# Nanobody design against the adhesin biosynthesis transcription regulatory protein

Target, the adhesin biosynthesis transcription regulatory protein: MKKLRGIPLPEEKQGLVRYTCLCYRDLPKYTQEKIQRLCCEAGGAYSAALWEVMCTRETVTAIALRHHVGESTLYRARKEFYVRWFRKR

Starting nanobody, numbered sequentially along its chain: QVQLQESGGGLVQPGGSLRLSCAASGGTLDDYESSWVRQAPGEGREWVSSILGYGNPQFYADSVKGRFTIARDNVKNTLYLLMDSLKSDDTAVYYCAKKSVDRYYYSSDHWGQGTQVTVSS

Folding the sequences together gives this model.
Amino acid sequence: MKKLRGIPLPEEKQGLVRYTCLCYRDLPKYTQEKIQRLCCEAGGAYSAALWEVMCTRETVTAIALRHHVGESTLYRARKEFYVRWFRKR
Amino acid sequence: QVQLQESGGGLVQPGGSLRLSCAASGGTLDDYESSWVRQAPGEGREWVSSILGYGNPQFYADSVKGRFTIARDNVKNTLYLLMDSLKSDDTAVYYCAKKSVDRYYYSSDHWGQGTQVTVSS
């Protein structure tokens, strides 16, 4: 997985988040619920689009077009999702 | 074309409950995002809740989290919003919305006519 610039996390933590989300259907319930909560907190009205960004292999461009949202909005929400993953609840 | 028809709105007192329904025809609700959006008088539209088809993840605005529940019945092709602990701030027209994507990734939003929810003493 390529490290994302502008996200203040080392490559290993970015990879942990990304590959956990890609396994969404196989995750335990509490982890699925964490992902849903973080999508709401980071994405607001675009929670569903952010879920697709994190949990599927579709491009941000395709997701942005499908949801009628700017790519920059999704990139900003993605950054917030990664940061929040490691925040204590 | 997908057509959406909301029902179940009404007048309730604070603390009351309502269940909104959105019956879909001409297409299914289970393939992509289905949502509830509301519009209070003199305000823009506010997203309330969404449900996806992929493992049925559900999302809520902070203002309704813990009070509202979104659900989809794929057999009845109907979207629901169960609203509990209603407040005056929940007064709005509630719309059902659905995204559709064709084979060329052209998406379109389909909206119902809306159902009025009024919370007042």

All structures and binding outcomes here are computed predictions, not laboratory measurements.

## CDR3 and target residues R66 to H68

The first candidate, S107->Y + D109->Y in CDR3, is predicted to be very harmful. Binder S107 hydrogen-bonds to target H68 and the backbone of target R66, while binder D109 has no stable contact. The variant cannot be placed reliably. Tyrosine may be too bulky at 107, though neither substitution is tested alone.

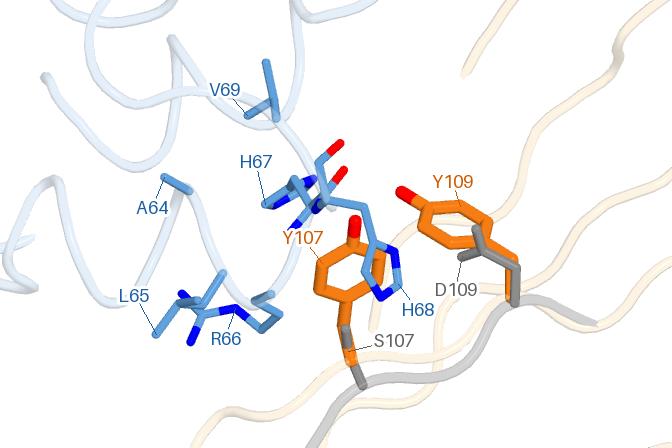
S107->Y + D109->Y overlaid on the earlier pose near target R66, H67 and H68, with old side chains gray, new ones orange and target residues blue. These views use one predicted model apiece and draw its polar contacts as dashes; a bond that most other predictions lack is treated as absent in the text.

V101->T + D109->V, also in CDR3, is predicted to be neutral, so the start remains the running best. Binder position 101 loses its packing against target R66, and 109 still has no steady partner. A new hydrogen bond from binder K99 to target H67 may offset the loss.

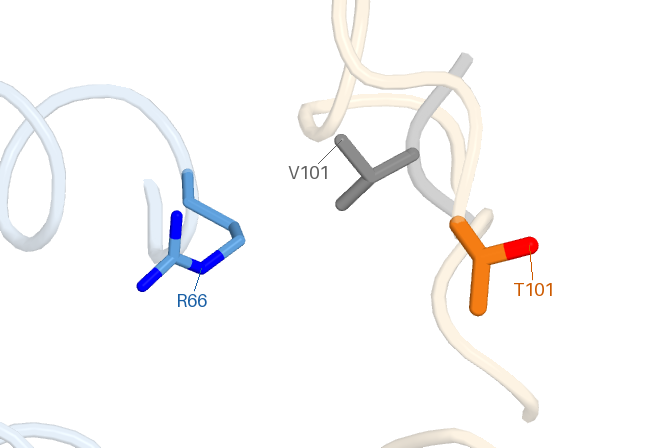
V101->T beside target R66.

## CDR1, CDR2 and the surface around target W51

Y54->L + D109->N scores far below the start. Binder Y54, in CDR2, rests against target W51, but the variant has no dependable pose. Leucine is still hydrophobic and position 109 has no contact to lose, so the contacts do not readily explain the drop.

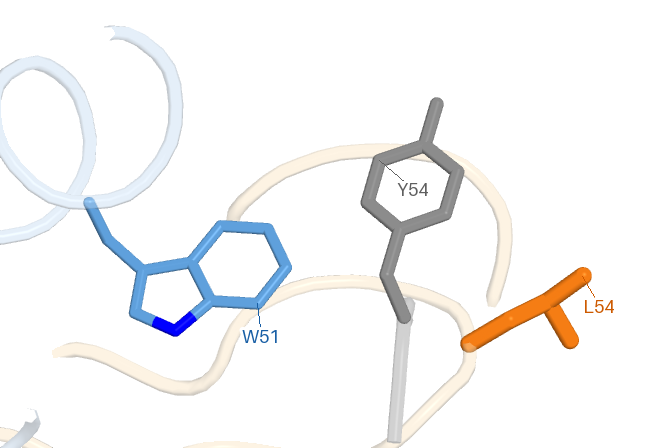
Y54->L overlaid on the earlier pose beside target W51.

With Y54->F + P57->R in CDR2, predicted binding is much weaker. Binder P57 lies against target Y24, Q36 and W51, and the variant's placement is uncertain. Phenylalanine removes only a hydroxyl, so the likelier cause is replacing a compact, rigid proline with a long, charged arginine.

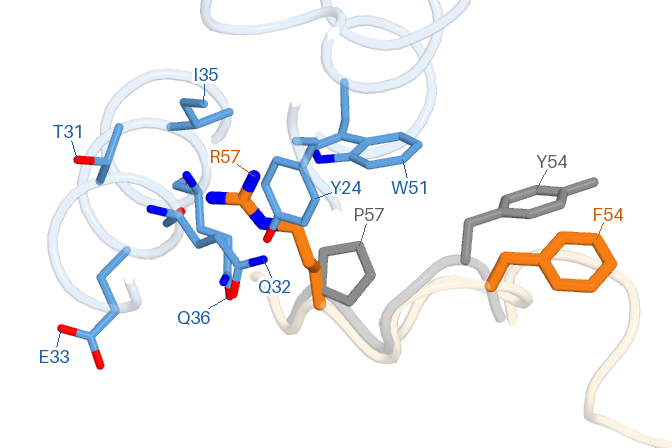
Y54->F + P57->R on the earlier pose, near target Y24, Q36 and W51.

E33->D + F59->I is computed to be highly unfavorable. Binder E33, in CDR1, touches target A48, while binder F59, in CDR2, nestles among target Q36, C39, C40, S47, A48 and W51. No reliable complex emerges. A branched isoleucine may fill that pocket less well than a flat ring, although the shorter acid at 33 could contribute.

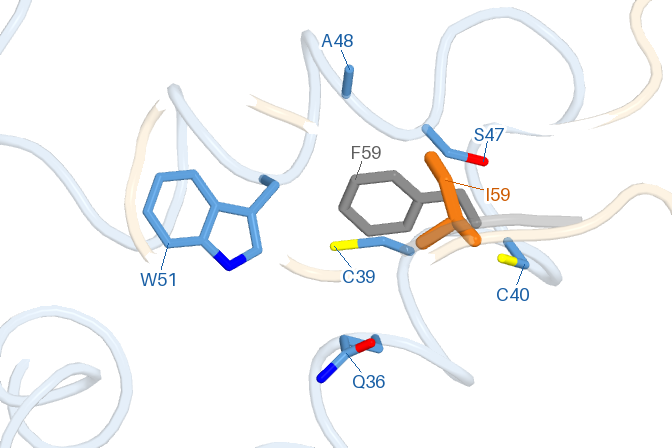
F59->I on the earlier pose, among target Q36, C39, C40, S47, A48 and W51.

L52->D + K99->S is predicted to be strongly deleterious. In the start, CDR2 residue L52 covers target A48 and W51, and CDR3 residue K99 leans on target H67. The variant's pose is unresolved. Putting a charge against a nonpolar patch is plausibly costly, and serine may lack lysine's reach.

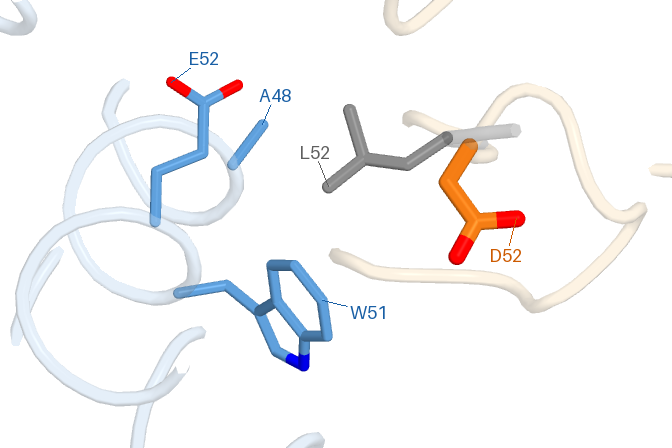
L52->D on the earlier pose, near target A48, W51 and E52.

S34->A + Y54->I is predicted to be beneficial and becomes the running best. Binder I54 keeps the contact with target W51, while CDR1 position 34 has no steady contact before or after. Binder E33 loses its packing with target A48, and binder S107 its backbone hydrogen bond to target H68. Isoleucine may suit the tryptophan, or alanine may act within the nanobody, but the contacts do not explain the gain.

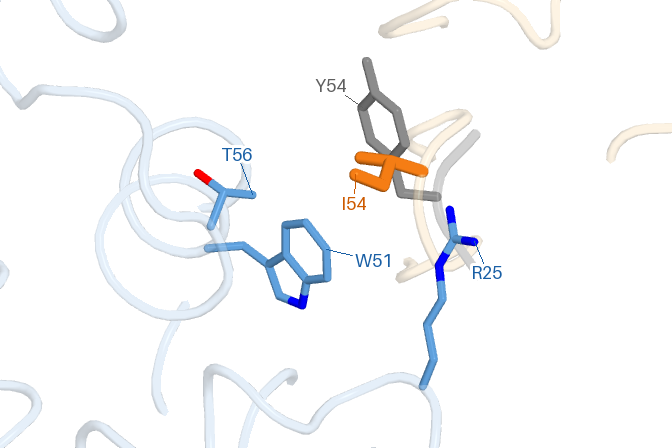
Y54->I with target R25, W51 and T56.

Y32->P + Q58->T scores far below the running best. Binder Y32, in CDR1, both packs against and hydrogen-bonds to target E52, R66 and H67. Binder Q58, in CDR2, bonds through its backbone to target Q36. The variant finds no convincing placement, perhaps because proline lacks tyrosine's aromatic ring and hydroxyl and also constrains the loop.

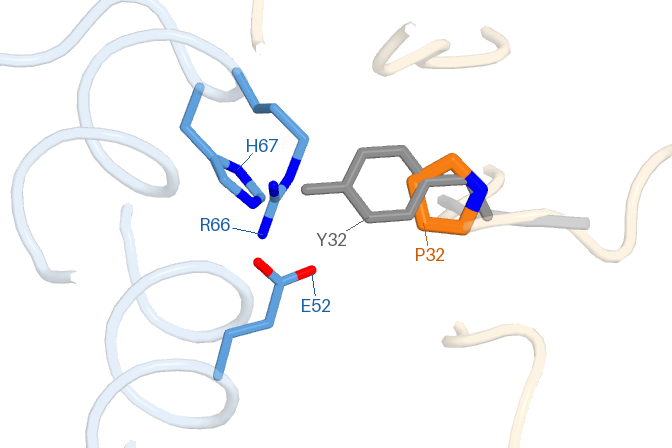
Y32->P on the earlier pose, near target E52, R66 and H67.

For I54->S + P57->A, predicted binding is far weaker. Both original binder residues touch target W51, and the proline also meets target Q36. The new pose is uncertain, but shrinking both side chains probably removes nonpolar cover from the tryptophan.

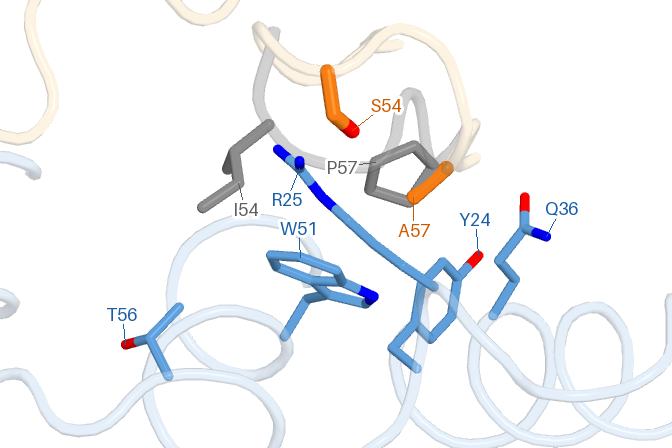
I54->S + P57->A on the earlier pose, near target Y24, Q36 and W51.

Q58->T + Y105->G is predicted to be helpful, and both substitutions are carried forward. Binder T58 keeps the backbone hydrogen bond to target Q36 and adds one from its side chain. In CDR3, G105 grazes target R66 where tyrosine had no lasting contact, and binder K99 now packs against that arginine and bonds to its backbone. Either substitution could supply the gain. Since threonine is tolerated here, proline looks the likelier problem in Y32->P + Q58->T.

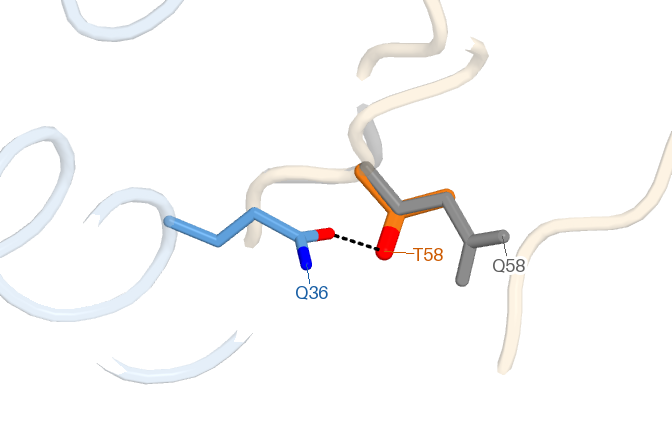
Q58->T beside target Q36.

Y32->E + F59->W is computed to be very unfavorable. With no trustworthy pose, only the old contacts offer clues. Glutamate replaces a hydrogen-bonding tyrosine next to target E52, where like charges could repel, and tryptophan may overfill the pocket beside target C39 and C40.

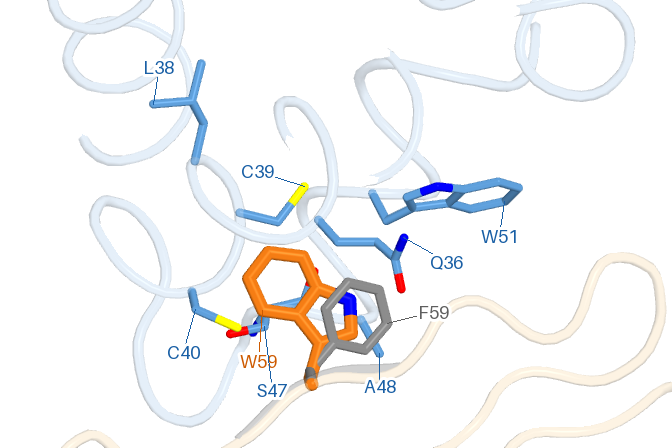
F59->W on the earlier pose, near target Q36, C39, C40 and W51.

Y32->P + I54->P scores far below the running best. The nanobody shifts: its residue 32 leaves target E52, R66 and H67 for Y24 and W51, and its residue 54 leaves target W51 for Q32 and Q36. Binder T58 and F59 both lose hold of target Q36. The prolines may reshape the loops, and the new contacts apparently do not compensate.

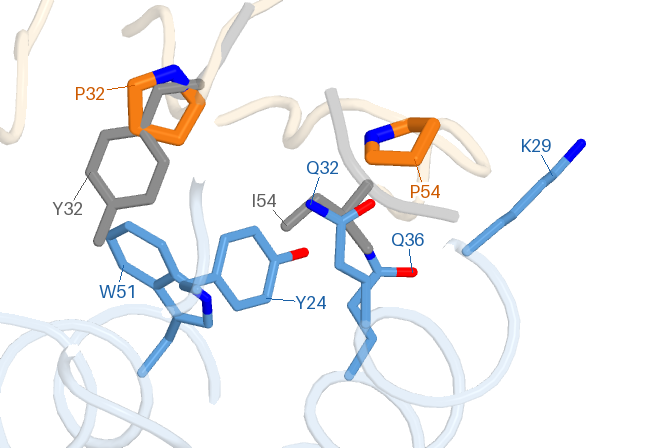
Y32->P + I54->P with the old binder overlaid on the new pose, near target Y24, Q32, Q36 and W51.

## CDR2 and CDR3 across the site

I54->R + V101->T is predicted to be strongly deleterious. Binder R54 still meets target W51, adds T56 and forms salt bridges with target E52 and E58, but it also approaches the positive charge of target R66. Binder T101 keeps its contact with R66, while binder K99 loses its own. Because V101->T was part of a neutral pair earlier, the new arginine is the likelier cause, despite its salt bridges.

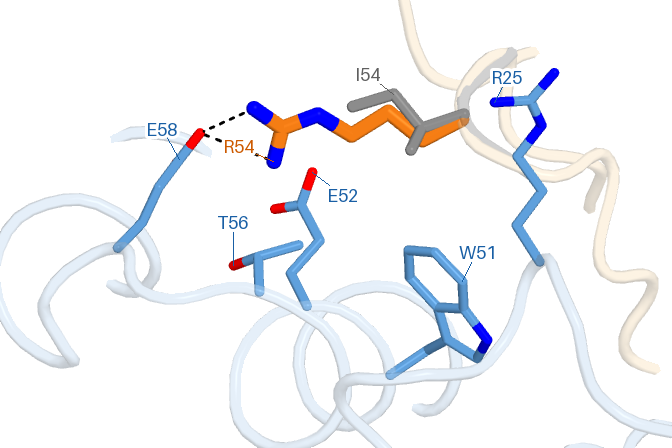
I54->R with target R25, W51, E52, T56 and E58.

With G55->A + G105->Q, predicted binding is stronger, and this candidate becomes the running best. In CDR2, G55 only brushes target Y24 and R25, whereas A55 packs against both and against W51. Binder position 105 still just skims target R66. Elsewhere, binder Y32 gains packing with target H67, binder L52 trades target A48 for E52, and binder K99 releases target R66. The added methyl plausibly fills a small gap, though its effect is not isolated.

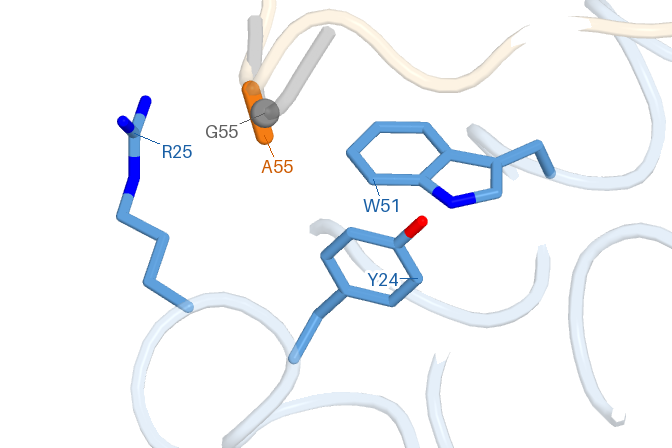
G55->A with target Y24, R25 and W51.

A55->Y + F59->N is predicted to be very harmful. Both binder positions border target W51 in the running best, and the variant cannot be positioned with confidence. Tyrosine may crowd the space that alanine fits, while asparagine puts a small polar group in a largely nonpolar pocket.

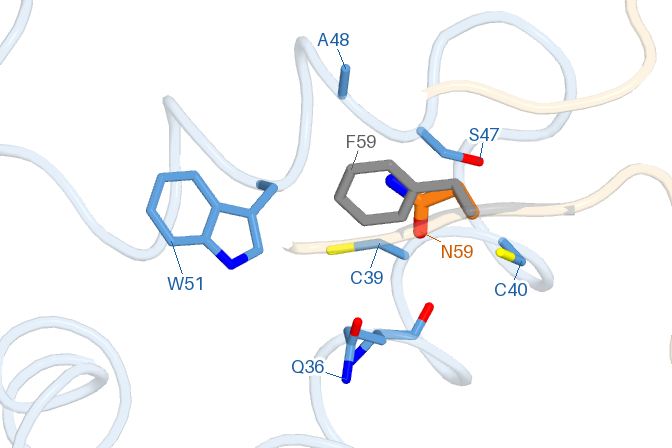
F59->N on the earlier pose, near target C39, C40, A48 and W51.

F59->L + S107->N scores far below the running best. Its binding geometry is uncertain. Leucine stays hydrophobic but gives up the aromatic ring beside target W51, and asparagine may disturb serine's hydrogen bonds to target R66 and H68. Either could account for the loss.

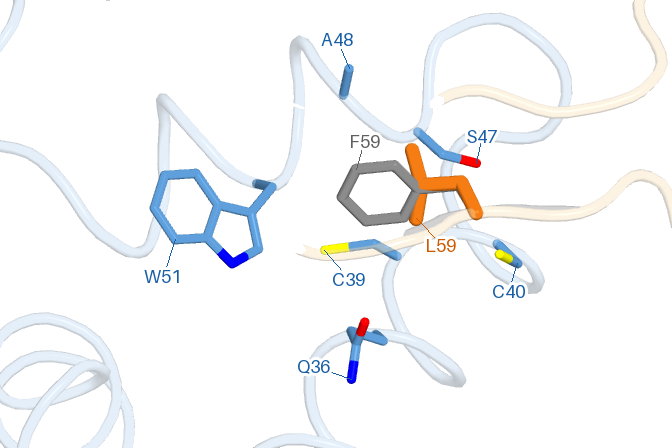
F59->L on the earlier pose, near target Q36, C39, C40 and W51.

## The whole interface

The best design carries S34->A + Y54->I + G55->A + Q58->T + Y105->Q. It scores far above the start, and its interface is modelled with confidence.

Its sequence: QVQLQESGGGLVQPGGSLRLSCAASGGTLDDYEASWVRQAPGEGREWVSSILGIANPTFYADSVKGRFTIARDNVKNTLYLLMDSLKSDDTAVYYCAKKSVDRYQYSSDHWGQGTQVTVSS

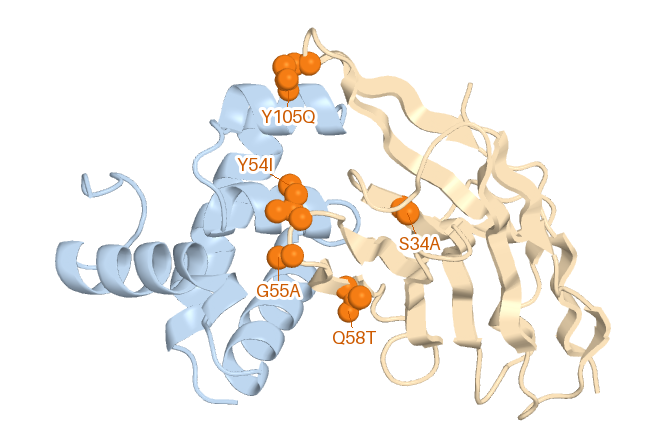
The final complex, with the target pale blue, the binder pale orange and side chains that differ from the start as orange spheres.

The predictions favor a binder whose CDR2 surrounds target W51 with closely fitting nonpolar side chains: L52, I54, a small A55, a rigid P57 and an aromatic F59. Every candidate that replaces F59 scores far lower, though each also carries another substitution. Alongside this cluster, binder T58 hydrogen-bonds to target Q36, and framework W47, never varied, rests on target G44 and A45.

At the polar patch formed by target E52, R66, H67 and H68, the predictions favor keeping binder Y32 for its ring and hydroxyl and S107 as a small hydrogen-bonding residue. Binder E33, K99 and V101 add supporting contacts, while positions 34, 105 and 109 make little or no direct contact.

With the caution that all substitutions come in pairs, the predictions argue against proline at binder position 32 or 54, charge at 32, 52, 54 or 57, bulky rings at 55 or 107, and shrinking 54 and 57 together.